The starting design was an 80-residue minibinder modelled against a mammalian triacylglycerol lipase.

Target sequence: ILGLWTVTLLLLGKEVCYVDLGCFVDDDPWGGTLIRPLKVLPWSPETINIHFLLYTNENPNYFQMLQPSEPSTIEYSNFKTDRKTRFVIHGYIDKEKTVGRQTCNMFQVEQLNCICGDWKEGSQTTYTQAANNIRVMGAEVANTIKVLSVSRKLLSVPYSYCLGALGNPDLYC

Starting design: VEPTLTVYVFSDGKVRFPITVSSSSAKVVVDDDDDDDDVDVVEEFAAAIAANLRNDDFSFTGPFMLFAVRSGSLVIDFDL

Computed backbone of the complex, before any changes:
């Protein structure tokens, strides 16, 4: 048997990395398997054209765009930390932004932050490419939740909590 | 206190396959009467989000991310 270990080390998969999202490989389980035979790397968030569109009880008929890389977009938005937050992510080849809006308005009995994840361009490609693009979309959703959690602390934290966080230059009271 | 997430598919005005995930108690609800594919998709996505929230997001061995939802929207509900 020729050096299987050497061959394994030389047959590295491909990967892409995106700021704040980490790295994505095209190897098992994402590609080169019986279920997913094609090896495809996800597009960047910019190429997928990911947007997060906030609807709240204060702006039910228009959106405010949230950019997790720009926390001021959250600060100046109608986002409220004391209500339920809902993310609505449309599916493959979907081009109807109103689906997210209808989902937000389905139960108007409570206060809600409803964030529609728009990835229309990244969803309108081959199924294999769209399935891999979802990996980046999911990571962006997780990153946005993390940013909202930090913004909650900055927007709602009493003065005494801010003193405990003086070692972090990104935290202000 | 870590957030609790409810993940489900919204399709045709209906909530399908709701599951609740928290970082302290990752519970997967088994649906005993349905197609396995849609439930598995929701379960894997919920687990992936929970892992990313715990800062395990650089693990190469994370669960499968969602295959494209066929006809509907993936919904995540939570309180901060």
């Amino acid at each position: 048997i020729l050096g299987l270990w050497t061959v394994t080390l030389l047959l590295l998969g491909k990967e892409v990395c995106y700021v704040d999202l980490g790295c994505f490989v095209d190897d098992d389980p994402w590609g080169g398997t019986l279920i997913r035979p094609l090896k495809v790397l996800p597009w960047s968030p910019e190429t997928i054209n990911i947007h997060f569109l906030l609807y709240t009880n204060e702006n039910p008929n228009y959106f405010q765009m949230l950019q997790p890389s720009e926390p001021s977009t959250i600060e100046y938005s109608n986002f409220k930390t004391d209500r339920k937050t809902r993310f609505v992510i449309h599916g493959y080849i979907d081009k109807e932004k109103t689906v997210g809006r209808q989902t937000c308005n389905m139960f108007q009995v409570e206060q809600l932050n409803c964030i529609c994840g728009d990835w229309k361009e990244g969803s309108q490609t081959t199924y294999t490419q769209a399935a891999n693009n979802i990996r980046v979309m999911g990571a962006e959703v997780a990153n946005t939740i993390k940013v909202l959690s930090v913004s909650r602390k900055l927007l709602s934290v009493p003065y005494s909590y801010c003193l405990g966080a003086l070692g972090n230059p990104d935290l202000y009271c | 206190v870590e957030p609790t997430l409810t993940v489900y598919v919204f399709s045709d005005g209906k909530v399908r396959f709701p599951i609740t995930v928290s970082s302290s108690s990752a519970k997967v609800v088994v649906d005993d009467d349905d197609d396995d594919d849609d439930v598995d998709v929701v379960e894997e996505f919920a687990a992936a989000i929970a892992a990313n929230l715990r800062n395990d997001d650089f693990s190469f061995t994370g669960p499968f991310m969602l295959f494209a939802v066929r006809s509907g929207s993936l919904v995540i509900d939570f309180d901060l």

Every binding outcome here was judged from computed structures, and nothing was measured.

The binder's fifth strand lay alongside a target strand, with Leu74, Ile76 and Phe78 forming backbone hydrogen bonds to target Ile89, Phe87 and Thr85. Two binder helices rested against target residues including Tyr127, Ala142 and Ile145. Salt bridges joined binder Asp57 to target Lys146 and binder Asp77 to target Arg86.

## Mutant 1

Changing isoleucine 49 to leucine and leucine 80 to isoleucine gave what was expected to be a stronger binder. In the first helix, Ile49 had only grazed target Ile145, and Leu49 found no stable partner. At the chain's end, Leu80 had touched target Phe79, Leu148, Ser149 and Arg152, whereas Ile80 kept only Arg152. New packing elsewhere, of binder Pro63 on target Trp30 and binder Leu74 on target Ile89, may explain the gain. This mutant became the working design.

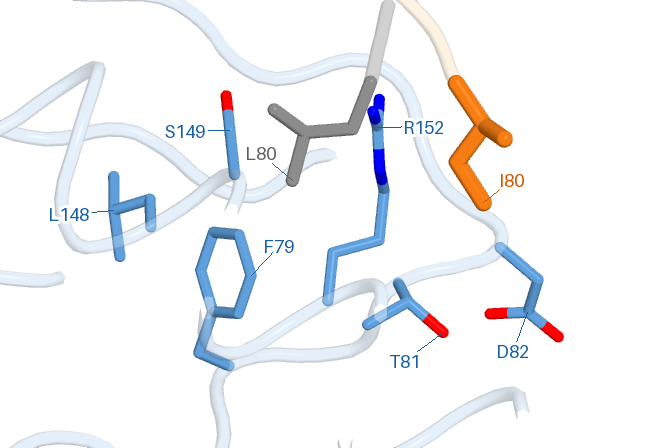
Leucine 80 to isoleucine near target Phe79, Leu148, Ser149 and Arg152, with the old side chain gray, the new one orange and target residues blue. Each close-up shows one of several predicted models, with close polar atoms joined by dashes; the text counts only contacts that most of the models share.

## Mutant 2

With phenylalanine 58 changed to aspartate and arginine 70 to tyrosine, the design was expected to bind more weakly. Tyr70, in the second helix, settled against target Tyr127, which arginine had only brushed. However, the loop residue Phe58 had covered target Ala142 and Ile145, and Asp58 held neither. A charge probably suited that nonpolar patch poorly. The working design stood.

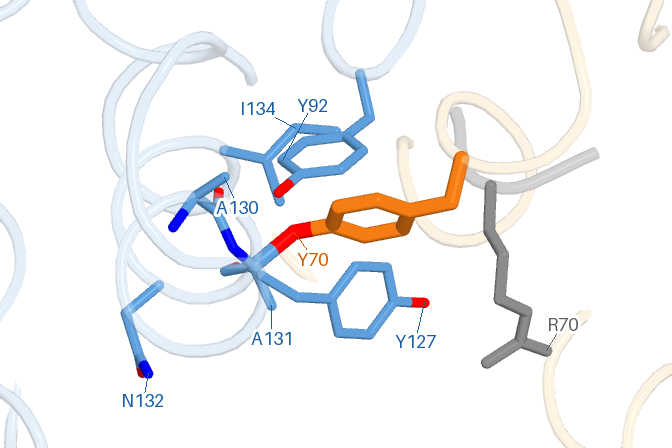
Arginine 70 to tyrosine, with target Tyr92, Tyr127, Ala131 and Ile134.

## Mutant 3

Tyrosine 8 to serine, together with phenylalanine 78 to isoleucine, was predicted to make a far weaker binder. In the first strand, Ser8 lost tyrosine's contact with target Met106. Ile78 preserved the strand pairing but no longer reached target Phe87, and the binder shifted. Both smaller side chains plausibly left nonpolar surface uncovered, and neither was kept.

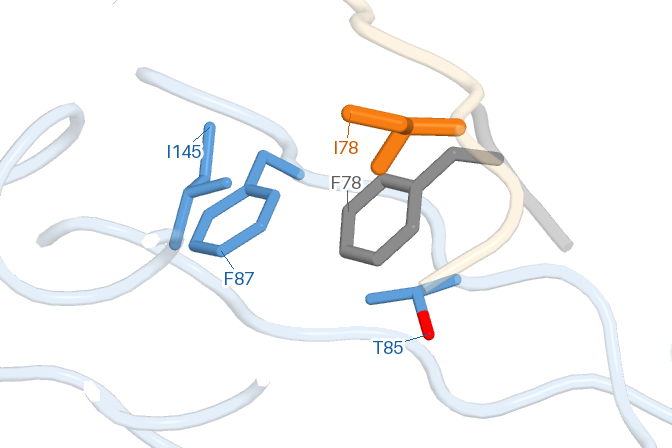
Phenylalanine 78 to isoleucine beside target Thr85, Phe87 and Ile145.

## Mutant 4

The changes phenylalanine 58 to leucine and isoleucine 76 to methionine sharply weakened expected binding and were discarded. Phe58 had packed on target Ala142 and Ile145, and Ile76 on target Phe87. The mutant could not be placed reliably, so contacts offered no explanation, although methionine generally favors strands less than isoleucine does.

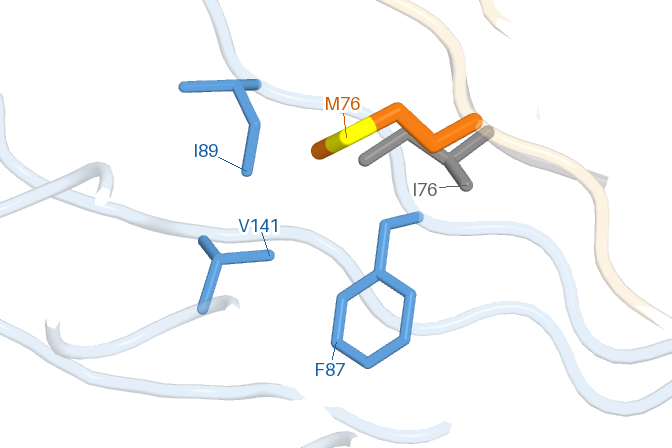
Isoleucine 76 to methionine near target Phe87, Ile89 and Val141.

## Mutant 5

After phenylalanine 60 to tyrosine and glycine 62 to aspartate, a much weaker binder was expected. The loop's Phe60 had lain across target Val141, Ala142 and Ile145, but Tyr60 made no lasting contact as the binder moved. Asp62, like glycine, only skimmed target Trp30. The added hydroxyl may have been hard to bury on this nonpolar helix face. Both changes were dropped.

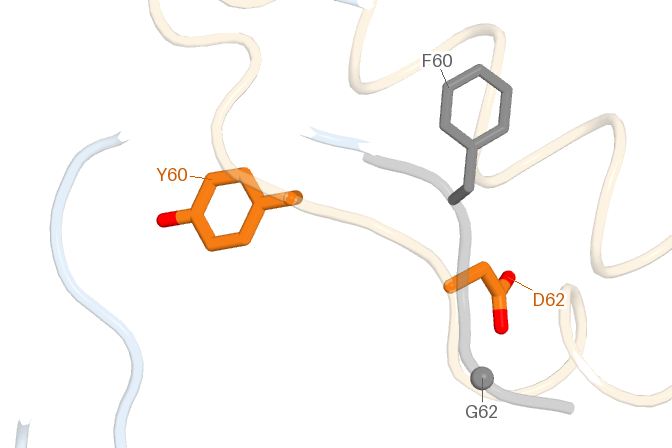
Phenylalanine 60 to tyrosine and glycine 62 to aspartate, with the old binder laid onto the new pose.

## Mutant 6

Phenylalanine 58 to leucine, now paired with methionine 65 to arginine, was expected to yield a far weaker binder. No dependable pose emerged. Met65, in the second helix, had packed on target Ile134 and Gly138, an unpromising place for a charge. Leu58 had also been in mutant 4, however, so arginine could not take sole blame. The working design was retained.

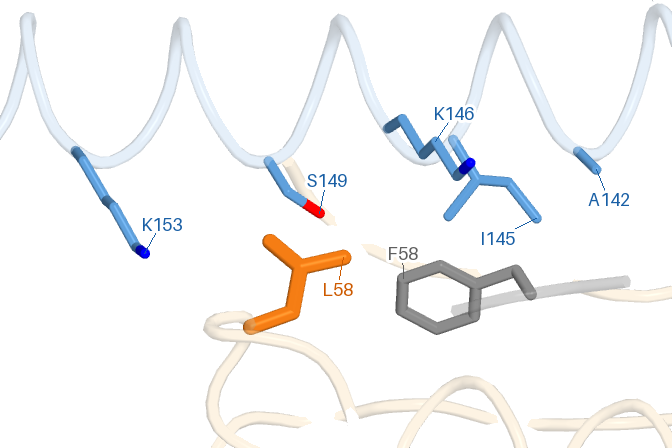
Phenylalanine 58 to leucine, laid onto the earlier pose near target Ala142, Ile145 and Lys146.

## Mutant 7

Combining leucine 66 to valine with isoleucine 80 to leucine lowered predicted binding. Leu80 recovered target Phe79, Leu148 and Ser149, but the shorter Val66 hardly reached target Tyr127 and Ala131, where leucine had packed. The binder shifted and its Phe58 lost contact. These losses apparently outweighed the gains, so the mutant was set aside.

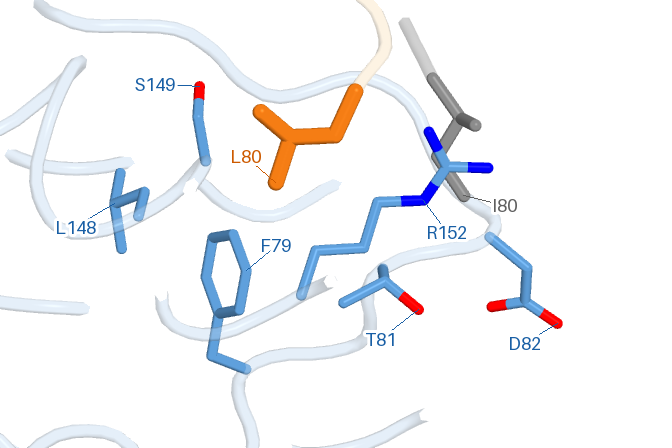
Isoleucine 80 to leucine among target Phe79, Leu148, Ser149 and Arg152.

## Mutant 8

The mutant carrying valine 69 to proline and leucine 74 to phenylalanine was expected to be a weaker binder. Pro69 kept the backbone hydrogen bond to target Tyr92 but lost valine's packing on target Trp119 and Ile134. Phe74 traded its packing on target Ile89 for Ile134, and the pose moved. The two rings probably fitted this hydrophobic corner less well, and neither was adopted.

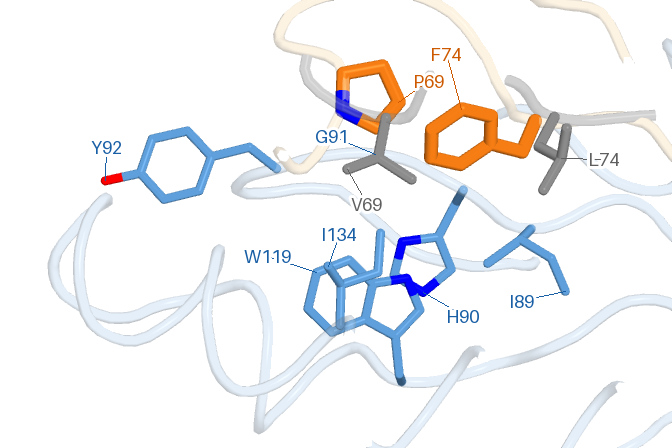
Valine 69 to proline and leucine 74 to phenylalanine near target Ile89, Tyr92, Trp119 and Ile134.

## Mutant 9

Changing tyrosine 8 to aspartate and arginine 70 to lysine also weakened predicted binding. Asp8 gave up target Met106, and Lys70 lost arginine's faint touch on target Tyr127. As the binder shifted, its Phe10 and Val15 left target Met106 and Phe107. The resemblance to mutant 3 suggested that Tyr8 helped seat this nonpolar cluster. The working design stayed.

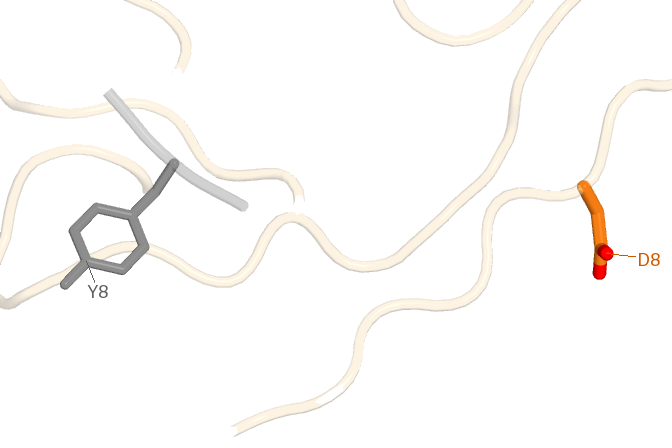
Tyrosine 8 to aspartate, with the old binder laid onto the new pose.

## Mutant 10

Phenylalanine 60 to tyrosine and arginine 70 to tyrosine together produced what was expected to be a weaker binder. Tyr70 again packed on target Tyr127, while Tyr60 again lost target Val141, Ala142 and Ile145 in a shifted pose. One aromatic contact seemingly could not replace the loop's grip, and the pair was not kept.

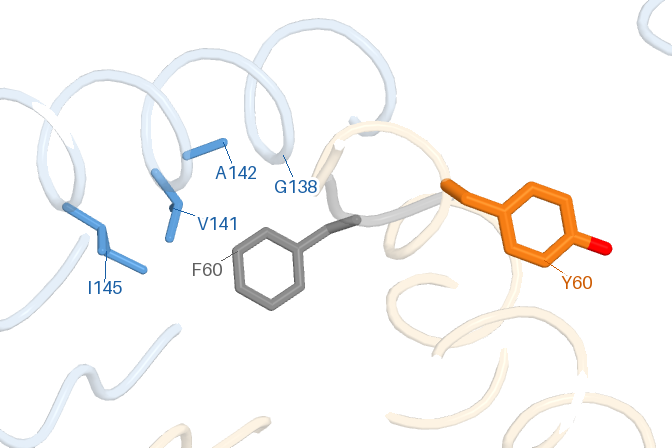
Phenylalanine 60 to tyrosine beside target Gly138, Val141, Ala142 and Ile145.

## Mutant 11

When phenylalanine 58 went to asparagine and phenylalanine 60 to lysine, expected binding fell. Both positions left target Ala142 and Ile145. In the altered pose, Asn58 merely grazed target Leu21 and Cys23, and Lys60 had no regular partner. Polar side chains were probably poor cover for the helix face, and the working design remained.

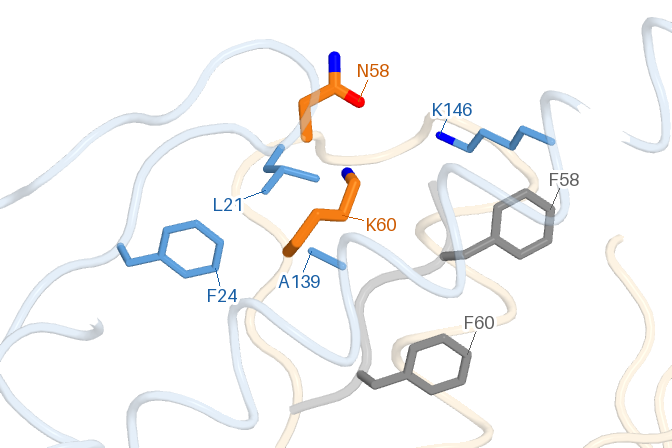
Phenylalanine 58 to asparagine and phenylalanine 60 to lysine, with the old binder laid onto the new pose near target Leu21, Phe24, Ala139 and Lys146.

## Mutant 12

With tyrosine 8 to lysine and phenylalanine 58 to lysine, the design was expected to be a much weaker binder. It had no trustworthy pose. Charges had replaced rings that covered target Met106, Ala142 and Ile145, and nearby target Lys146 might have repelled Lys58. Neither change went forward.

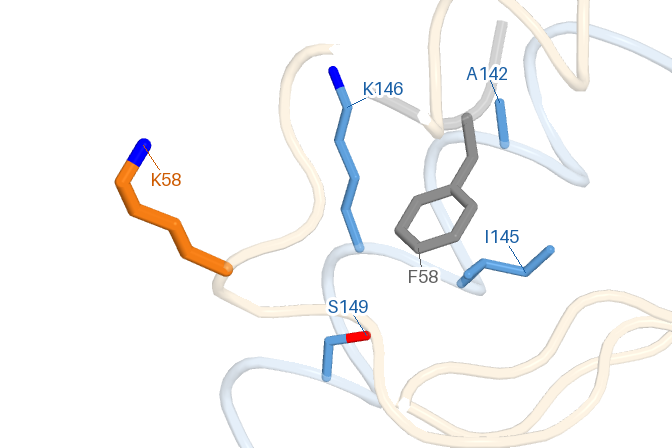
Phenylalanine 58 to lysine, laid onto the earlier pose beside target Ala142, Ile145 and Lys146.

## Mutant 13

Valine 69 to threonine, made with leucine 74 to valine, reduced predicted binding. Thr69 touched target Tyr127 but lost valine's packing on target Gly91, Trp119 and Ile134, along with the backbone bond to Tyr92. Val74 stayed paired with target Ile89 without packing on it. Added polarity and shorter reach likely loosened this corner, and both changes were left behind.

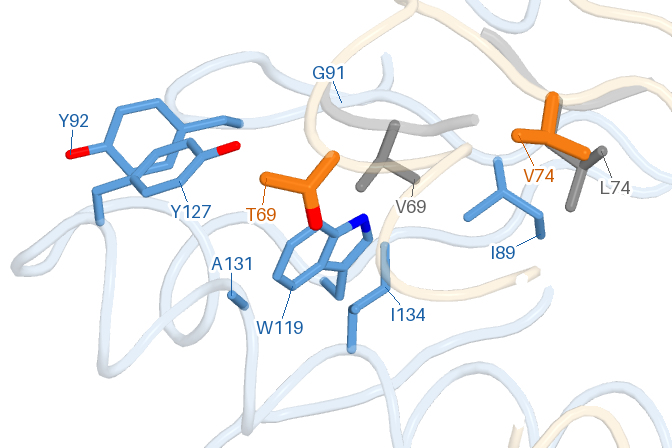
Valine 69 to threonine and leucine 74 to valine among target Ile89, Tyr92, Trp119 and Tyr127.

## Mutant 14

Glycine 72 to glutamate plus leucine 74 to phenylalanine was expected to give a far weaker binder. The loop's Gly72 had lightly touched target Ile89, His90 and Gly91, perhaps with little room for a side chain. No reliable pose was found to test that idea, and Phe74 may have contributed. The working design was unchanged.

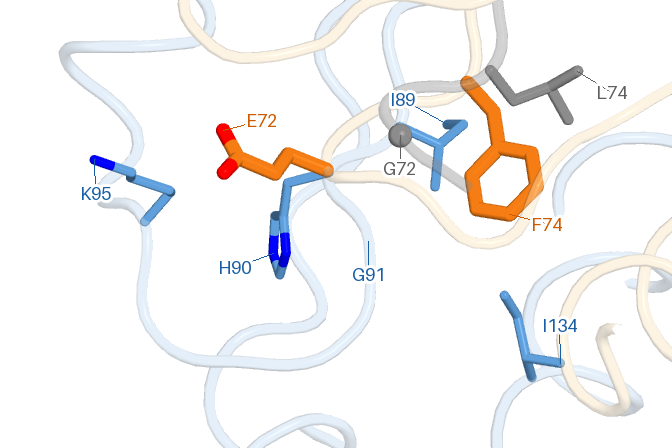
Leucine 74 to phenylalanine and glycine 72 to glutamate near target Ile89, His90 and Gly91.

## Mutant 15

Changing phenylalanine 58 to isoleucine and threonine 61 to glutamate led to an expected stronger binder. Ile58 gave up target Ala142, kept Ile145 and added a backbone hydrogen bond to Lys146. Binder Asp57 regained its salt bridge to that lysine. Glu61, like threonine, had no steady target contact. The loop may have seated better, though neither change was tested alone. Both were kept.

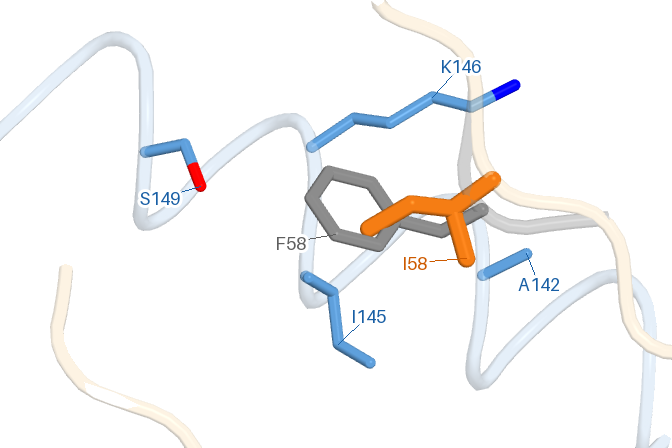
Phenylalanine 58 to isoleucine beside target Ala142, Ile145, Lys146 and Ser149.

## What the target favored

Mutant 15 was the best design overall. It carried Leu49, Ile58, Glu61 and Ile80, had a confidently modelled interface, and was expected to be a far stronger binder than the start.

Final design: VEPTLTVYVFSDGKVRFPITVSSSSAKVVVDDDDDDDDVDVVEEFAAALAANLRNDDISFEGPFMLFAVRSGSLVIDFDI

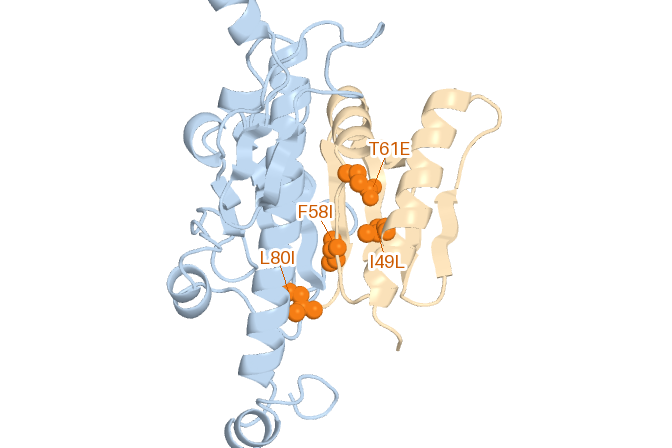
The final complex, with the target pale blue, the binder pale orange and the changed side chains as orange spheres.

The predictions favored a paired strand surrounded by closely fitted nonpolar side chains. Binder Leu74, Ile76 and Phe78 followed the target strand, while Ile80 ended up against target Phe79, Leu148, Ser149 and Arg152. Binder Ile58, Phe60, Met65 and Leu66 covered the target helix, Val69 lay by target Trp119, and Tyr8, Phe10 and Val15 covered target Met106 and Phe107. Binder Asp57 and Asp77 supplied acidic partners for target Lys146 and Arg86.

The predictions disfavored polar or charged replacements at binder positions 8, 58, 60, 65 and 69, smaller side chains at 66, 74 and 78, and added bulk at 62, 72 and 74. Hydrophobicity alone was no guarantee, since both Leu58 mutants fared poorly. Because every change came with a partner, these preferences remained inferences, best supported where they recurred.